Scientist: This site on a DUF4468 domain-containing protein mixes aromatic and aliphatic side chains with loops rich in charged and polar groups. How does a minibinder cover the greasy surface while satisfying its polar neighbours?

The target sequence is: MKKIYVFTTCLLLLGTTKATAADDSWWRDADNYYKGWVNSPDSDFQAMIRPSDIKSDSPSVEFQMILSHKTFCADKDSSYSGPLTITVNDRKVAFDMTCYKNEWLNIYPSTDKSNDYVLKEFNHYRNKRVTFVLPHKDSPDWVFNFSTKGFGSLYSSIDEYVKDTVQ

The 80-residue binder starts as: MADTFSDRDLDLILMELLVKKIARETGNSAEARAALALFAEPDPDPEEFREALEALIESYPDSPNAELLKIHVDRYFANQ

Predicted starting complex, target first:
Amino acid sequence: MKKIYVFTTCLLLLGTTKATAADDSWWRDADNYYKGWVNSPDSDFQAMIRPSDIKSDSPSVEFQMILSHKTFCADKDSSYSGPLTITVNDRKVAFDMTCYKNEWLNIYPSTDKSNDYVLKEFNHYRNKRVTFVLPHKDSPDWVFNFSTKGFGSLYSSIDEYVKDTVQ
Amino acid sequence: MADTFSDRDLDLILMELLVKKIARETGNSAEARAALALFAEPDPDPEEFREALEALIESYPDSPNAELLKIHVDRYFANQ
């Protein structure tokens, strides 16, 4: 009887359903209207956009990639690591990294200019995907992608929120 | 510098991503689950870690992801 109750939870199905329900399209966060997500179809990265700190001098839409990595993050809670150079489509872009709760690796553009370039590539009307290439010395490059489907309307709503709130 | 992101840090990140890819390809095989369990630990024993990764690689010699995993595993453990 104890084994039956342990395995009757549908947590895996609910988690799987949320991931597959995105269908490689950007979706809006269930609890935060001004936050959006996409899964990578060929990696375990998620990408996310949200408003920056509204109280900053120049609030904007911020891009990040998020990955669960307990081994890398084990002793790096809130620690900064960088730079990491990633080719985004056809340009090399500088990224920095932090760990959250000793598990969640956040990879984000190092500067406003780098952030704007990444957002521009997702918002470009001819791009169906944005390709990330992690170059590695003396080894094959690692390539993964995110869809641009649904990004434009999501980005516009967050950008309008940012511009309307910070006067 | 201790805060500088290294090639070894990149190898470690890529190794888990590749193990997860292989797990999806193989229907969450026993070898993939064993390797993923070690990534869930904050400080896995290095010999146990290497052995689990090598066992996964050897179990799937026709997988392009396992071939790529081998490159990163060899580099990660060659430096320490």

Colleague: All structures and binding effects here are computed, not measured, and may be mistaken. In the starting model, the binder's first helix lies across the target's Phe45, Leu67, Phe72 and Trp142, while its second and fourth helices meet flanking loops. Each mutant is compared with the parent sequence, meaning the best design so far.

Scientist: In the binder's first helix, Leu18 only grazes the target's Trp142. What does L18T do?

Colleague: It scores above the parent sequence and is carried forward. Thr18 hydrogen-bonds to Trp142, so a small hydroxyl-bearing side chain may suit this spot better than leucine. Elsewhere, binder Leu14 gains contact with target His136, and binder Lys21 loses its hydrogen bond to the target's Asp42 backbone.

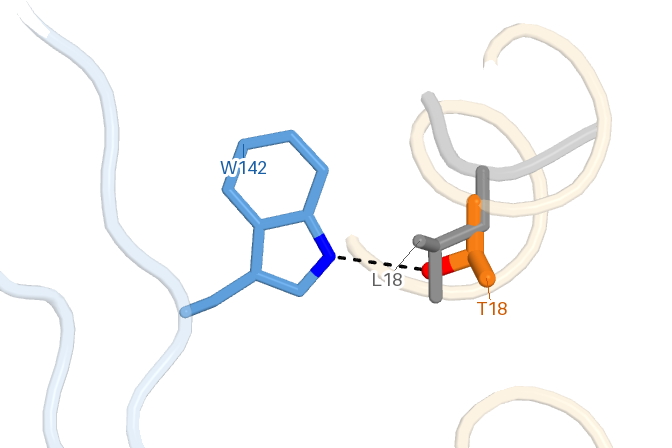
L18T is shown beside the target's Trp142, with the old side chain gray, the new one orange and target residues blue. In every panel, a dashed line is a polar contact in that particular model; the text follows the consensus of the predictions, so the two can differ.

Scientist: What about D3R, F5Y and L17D together? In the binder's opening loop, Asp3 touches target Tyr80, and Phe5 nestles among Phe72, Gly82, Leu84 and Met97. Leu17, in the first helix, rests against target Phe45, Leu67 and Trp142.

Colleague: This mutant scores below the parent sequence and is dropped. It cannot be placed reliably on the target, so its contacts are unknown. Burying aspartate in a hydrophobic patch is a plausible cost, but the substitutions are not tested separately.

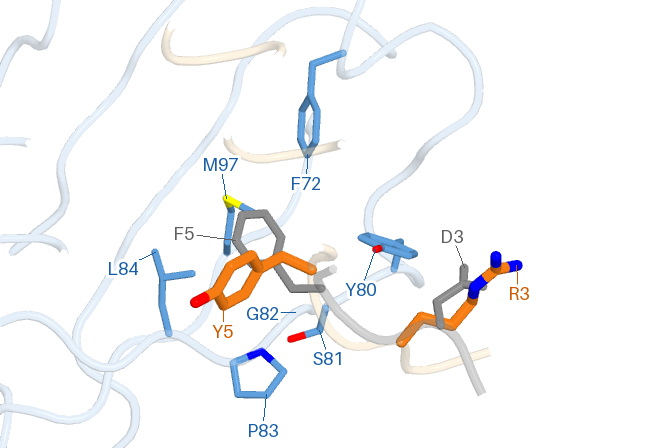
F5Y and D3R are shown with target residues including Phe72, Tyr80, Leu84 and Met97.

Scientist: Suppose L17F changes that same leucine, and L68E replaces the fourth-helix residue that leans on the target's Pro140?

Colleague: The pair scores far below the parent sequence, which stays. Again no dependable pose emerges. Phenylalanine may fit poorly in leucine's space, glutamate may spoil the nonpolar contact with proline, or both.

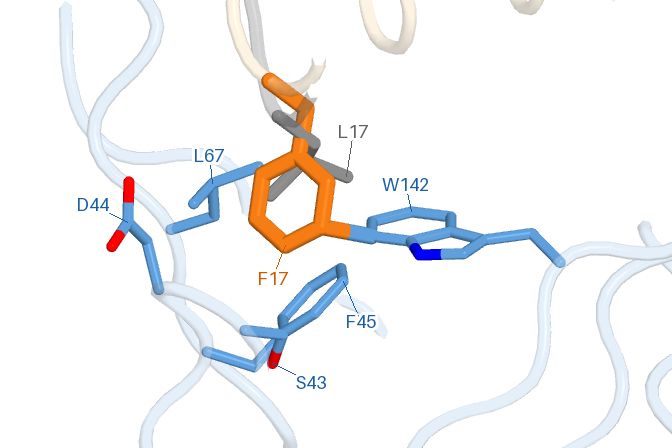
L17F is shown among the target's Ser43, Asp44, Phe45, Leu67 and Trp142.

Scientist: Binder Lys21, in the first helix, lies against target Trp142, and the loop residue Glu41 hydrogen-bonds through its backbone to target Thr71. How do K21R and E41K fare?

Colleague: They score above the parent sequence, and both are kept. Arg21 stays against Trp142 and adds hydrogen bonds to the backbone of target Asp42 and Val143, while Lys41 preserves the Thr71 bond. Arginine's branched tip can bridge separate carbonyls, which may help, though the charge reversal at position 41 could also contribute.

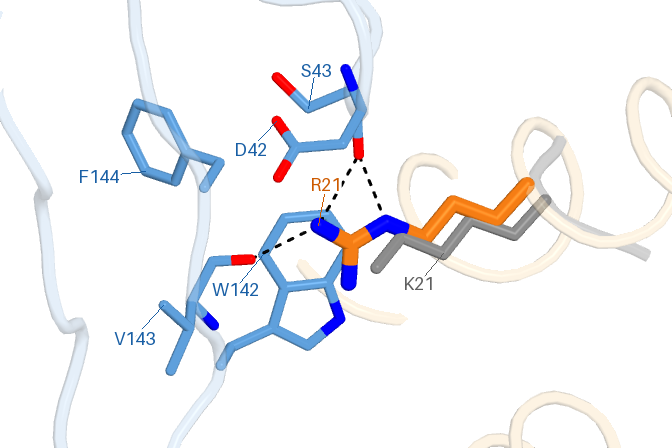
K21R is shown with the target's Asp42, Ser43, Trp142, Val143 and Phe144.

Scientist: Then consider R21I at that bridging arginine, with D3V at the aspartate beside target Tyr80.

Colleague: That mutant scores far below the parent sequence and is discarded. Val3 still meets Tyr80 and Ile21 still meets Trp142, but the bonds to Asp42 and Val143 vanish. Nonpolar contact alone seems insufficient at position 21, although Val3 may share the blame.

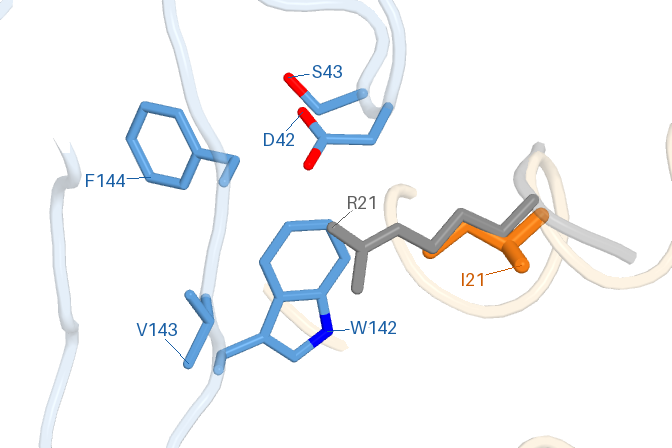
R21I is shown near target residues including Asp42, Trp142 and Val143.

Scientist: What of E16K with R75P? Glu16, in the first helix, touches and hydrogen-bonds to target His69. Arg75, in the fourth, bonds to target His136, Ser139 and the Lys137 backbone.

Colleague: Together they score far below the parent sequence, so neither stays. Lys16 remains against His69 and bonds to the target's Ser68 backbone, but Pro75 has no lasting contact. Binder Asp7 gains contact with Lys137, while binder Leu12 and Thr18 lose their hydrogen bonds to His69 and Trp142. Proline removes arginine's bonds and may distort the helix, though the charge reversal could hurt too.

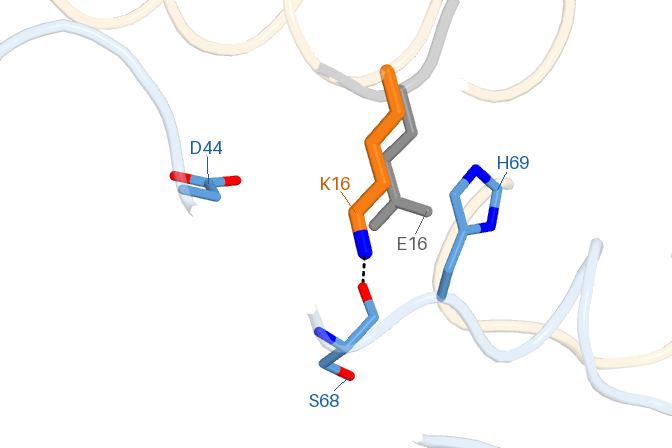
E16K is shown with the target's Asp44, Ser68 and His69.

Scientist: Binder Asp3 still touches target Tyr80, and Lys20, in the first helix, forms a salt bridge with target Asp44. What happens with D3N and K20G?

Colleague: The mutant scores above the parent sequence and replaces it. Asn3 keeps the Tyr80 contact, while Gly20 hardly reaches Asp44. Binder Arg24 gains a hydrogen bond to the target's Ser43 backbone, and the binder's Leu38 backbone bonds to target Thr71. However, binder Ile13 loses contact with target His69, and binder Glu16 loses its His69 bond and sits near the like-charged Asp44. These mixed changes do not clearly explain the gain.

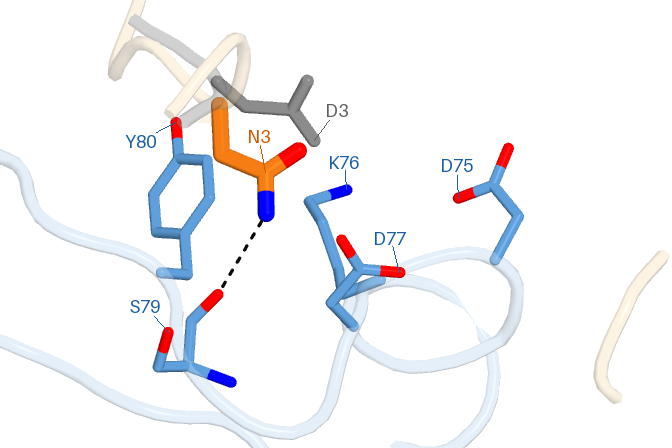
D3N is shown with the target's Asp75, Lys76, Asp77, Ser79 and Tyr80.

Scientist: How about A2P, A40E and D43H? The binder's loop residues Ala2 and Asp43 have no persistent target contact, and Ala40, in the second helix, just brushes target Lys70.

Colleague: This combination scores above the parent sequence, and all three are carried forward. Glu40 forms a salt bridge with Lys70, His43 skims target Ala74 and Asp75, and Pro2 finds no steady partner. Binder Pro42 settles against Ala74, while binder Leu38 and Phe39 give up some backbone hydrogen bonds to that target loop. The charge pairing is a likely contributor, but it is not isolated.

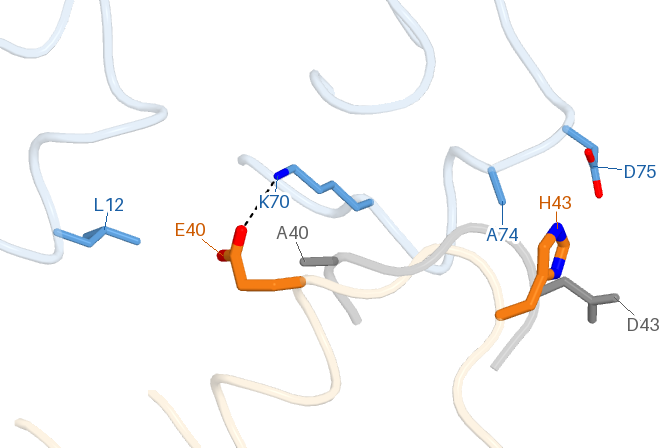
A40E and D43H are shown with target residues including Lys70, Ala74 and Asp75.

Scientist: Binder Phe5 contacts target Phe72, Gly82, Leu84 and Met97, whereas the loop residue Asp62 has no regular partner. What do F5L and D62E do?

Colleague: They score about level with the parent sequence, which is retained. Leu5 holds only Phe72 and Met97, and Glu62 remains unengaged. A smaller hydrophobic side chain appears adequate at position 5.

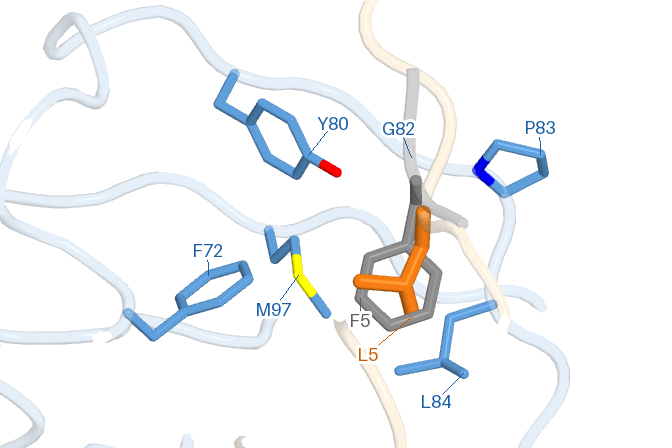
F5L is shown with target residues including Phe72, Gly82, Leu84 and Met97.

Scientist: And if F5L, in that same patch, is paired with M1S, at the binder's first residue, which has no stable target contact?

Colleague: The mutant scores much the same as the parent sequence and is not adopted. Ser1 makes no steady contact, and Leu5 again meets Phe72 and Met97. This supports the inference that reaching Gly82 and Leu84 adds little.

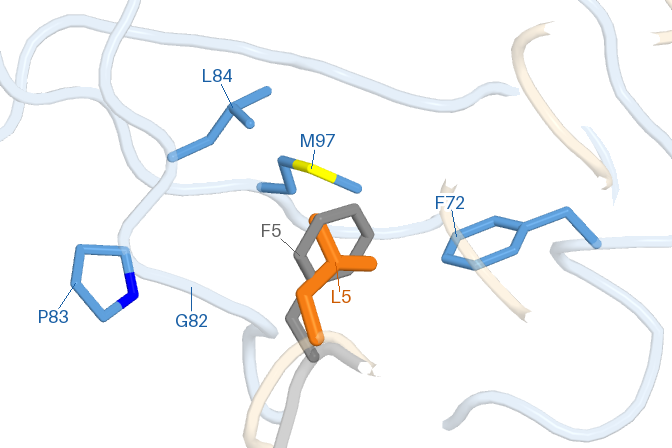
F5L is shown beside the target's Phe72, Gly82, Pro83, Leu84 and Met97.

Scientist: N3D and R21K restore two starting residues. Asn3 now lightly touches the target from Ser79 to Gly82, and Arg21 lies on Trp142 while bridging Asp42 and Val143. What is the result?

Colleague: It scores roughly even with the parent sequence, so Asn3 and Arg21 remain. Asp3 has no lasting contact, Lys21 keeps Trp142 without the backbone bonds, and binder Arg24 loses its bond to target Ser43. Arginine's hydrogen bonds therefore look dispensable here. A long, positive side chain near the acidic Asp42 may be what matters.

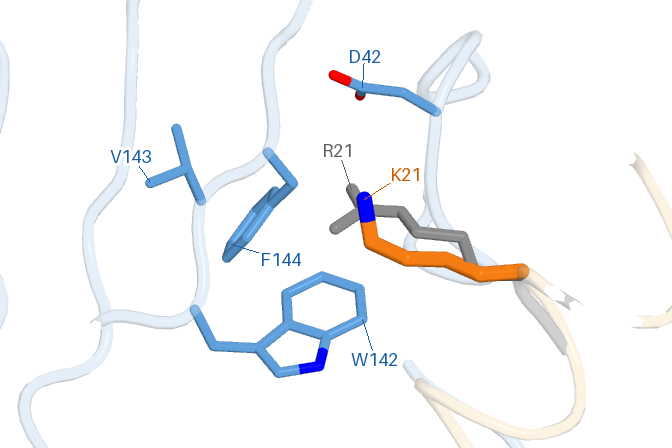
R21K is shown with the target's Asp42, Trp142, Val143 and Phe144.

Scientist: In the loop after the binder's second helix, the Lys41 backbone bonds to target Thr71 and Pro42 rests on target Ala74. What about K41Y and P42W?

Colleague: They score on a par with the parent sequence, and neither is kept. Tyr41 retains the backbone bond. Trp42 spreads over target Lys70, Ala74 and Asn102, bonding to the Asn102 backbone, and binder Asp9 gains a salt bridge with target Lys76. The contacts do not explain why these additions bring no predicted benefit.

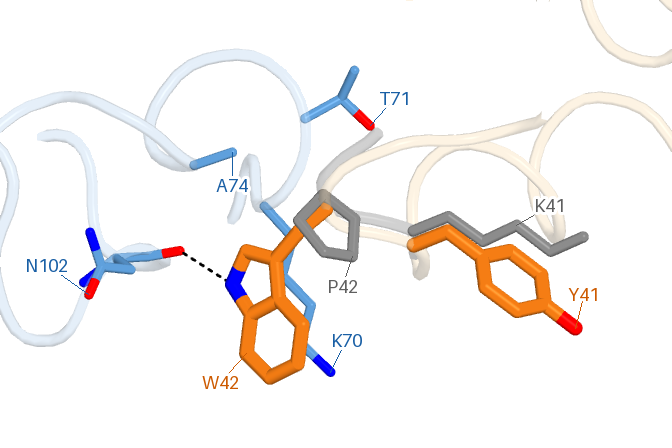
P42W and K41Y are shown with the target's Lys70, Thr71, Ala74 and Asn102.

Scientist: Back in the first helix, Ile13 sits against target Phe72 and Leu105, and Leu17 against Phe45, Leu67 and Trp142. How do I13R and L17I fare?

Colleague: They score far below the parent sequence and are rejected. With no trustworthy pose, any explanation is tentative. Arginine would bring charge into a greasy patch, and isoleucine, branching closer to the backbone, may not fill the space as leucine does.

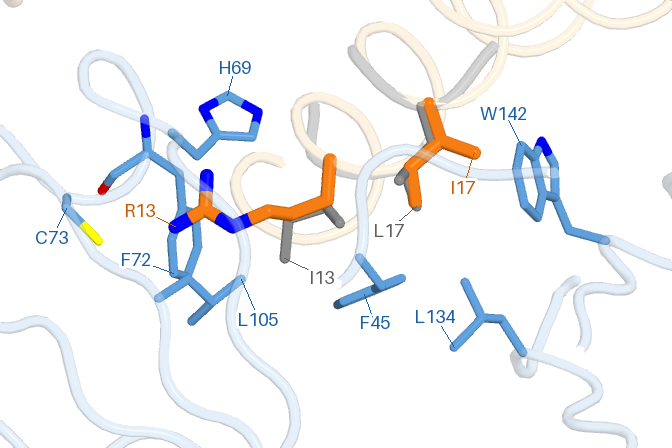
I13R and L17I are laid onto the parent sequence's pose, with target residues including Phe45, Phe72, Leu105 and Trp142.

Scientist: Take R21M with P42V. The arginine engages target Asp42, Trp142 and Val143, and the proline touches Ala74.

Colleague: This mutant scores far below the parent sequence, which stands. Val42 keeps Ala74, and Met21 touches Asp42 and Trp142 but forms neither backbone bond. Binder Asp7 gains contact with target His136, and binder Phe39 regains a backbone-to-backbone bond with target Thr71. Since lysine is tolerated at position 21, the missing charge is the likelier cost there.

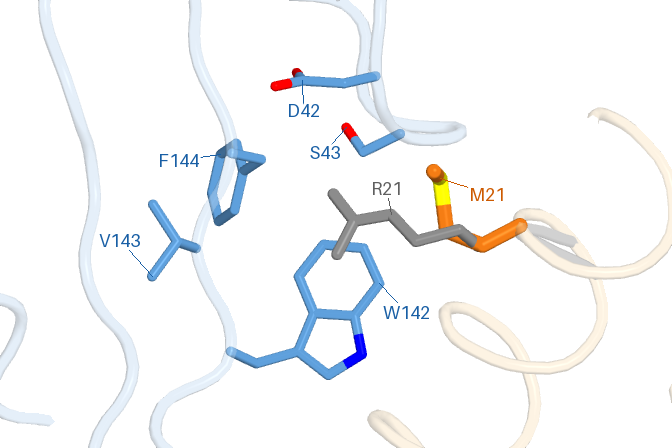
R21M is shown with the target's Asp42, Ser43, Trp142, Val143 and Phe144.

Scientist: What if R21M instead accompanies E40I, at the glutamate that pairs with target Lys70?

Colleague: That also scores far below the parent sequence and is set aside. Met21 behaves as before, and Ile40 scarcely reaches Lys70. Binder Leu38 and Phe39 recover backbone bonds to that target loop, while binder Phe5 loses target Gly82. The lost salt bridge may contribute, but every mutant with an uncharged residue 21 falls steeply, which points to that position without isolating it.

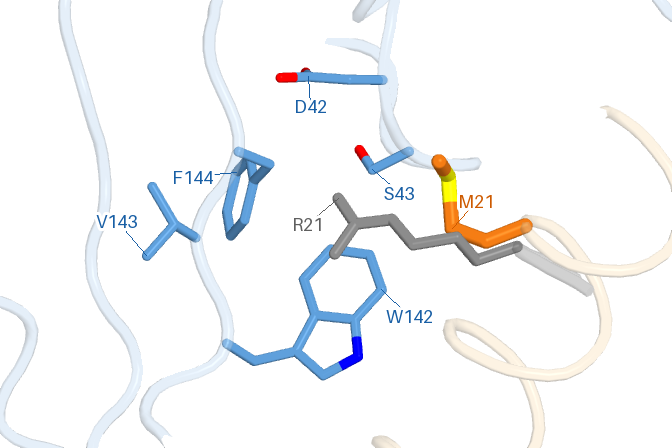
R21M is shown near target residues including Asp42, Trp142 and Val143.

Scientist: Which design comes out best overall?

Colleague: The one carrying A2P, D3N, L18T, K20G, K21R, A40E, E41K and D43H. It scores far above the starting design, and its interface is predicted with confidence.

Its sequence is: MPNTFSDRDLDLILMELTVGRIARETGNSAEARAALALFEKPHPDPEEFREALEALIESYPDSPNAELLKIHVDRYFANQ

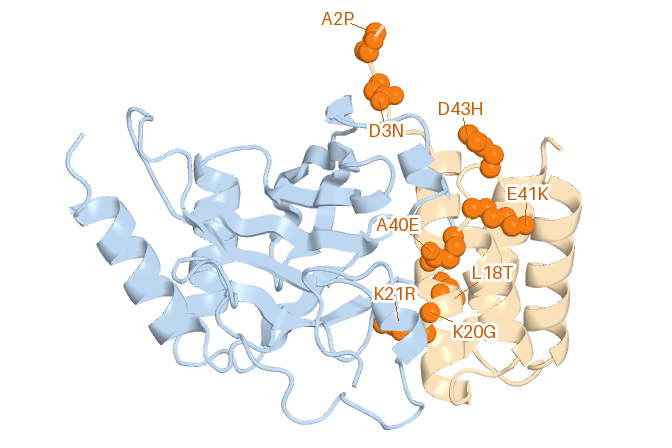
The whole complex is shown with the target pale blue, the binder pale orange and side chains that differ from the start as orange spheres.

Scientist: So what does this target want from a binder?

Colleague: The predictions favor a hydrophobic face, with binder Leu12, Ile13, Leu14 and Leu17 covering the surface from target Phe72 to Trp142, and phenylalanine or leucine at position 5. Beside it, they favor Thr18 as a hydrogen-bond partner for Trp142, the only gain traced to a single substitution, and arginine or lysine at position 21.

Around the rim, the favored design pairs binder Glu40 with target Lys70, Arg24 with target Asp44, Leu68 with target Pro140, and Arg75 with the target's Lys137 backbone. Position 41 bonds through its backbone and accepts varied side chains.

The predictions argue against hydrophobic replacements at position 21. Less certainly, because the substitutions come in groups, they also disfavor charge at 13, 17 or 68, reshaping Leu17, lysine at 16 and proline at 75.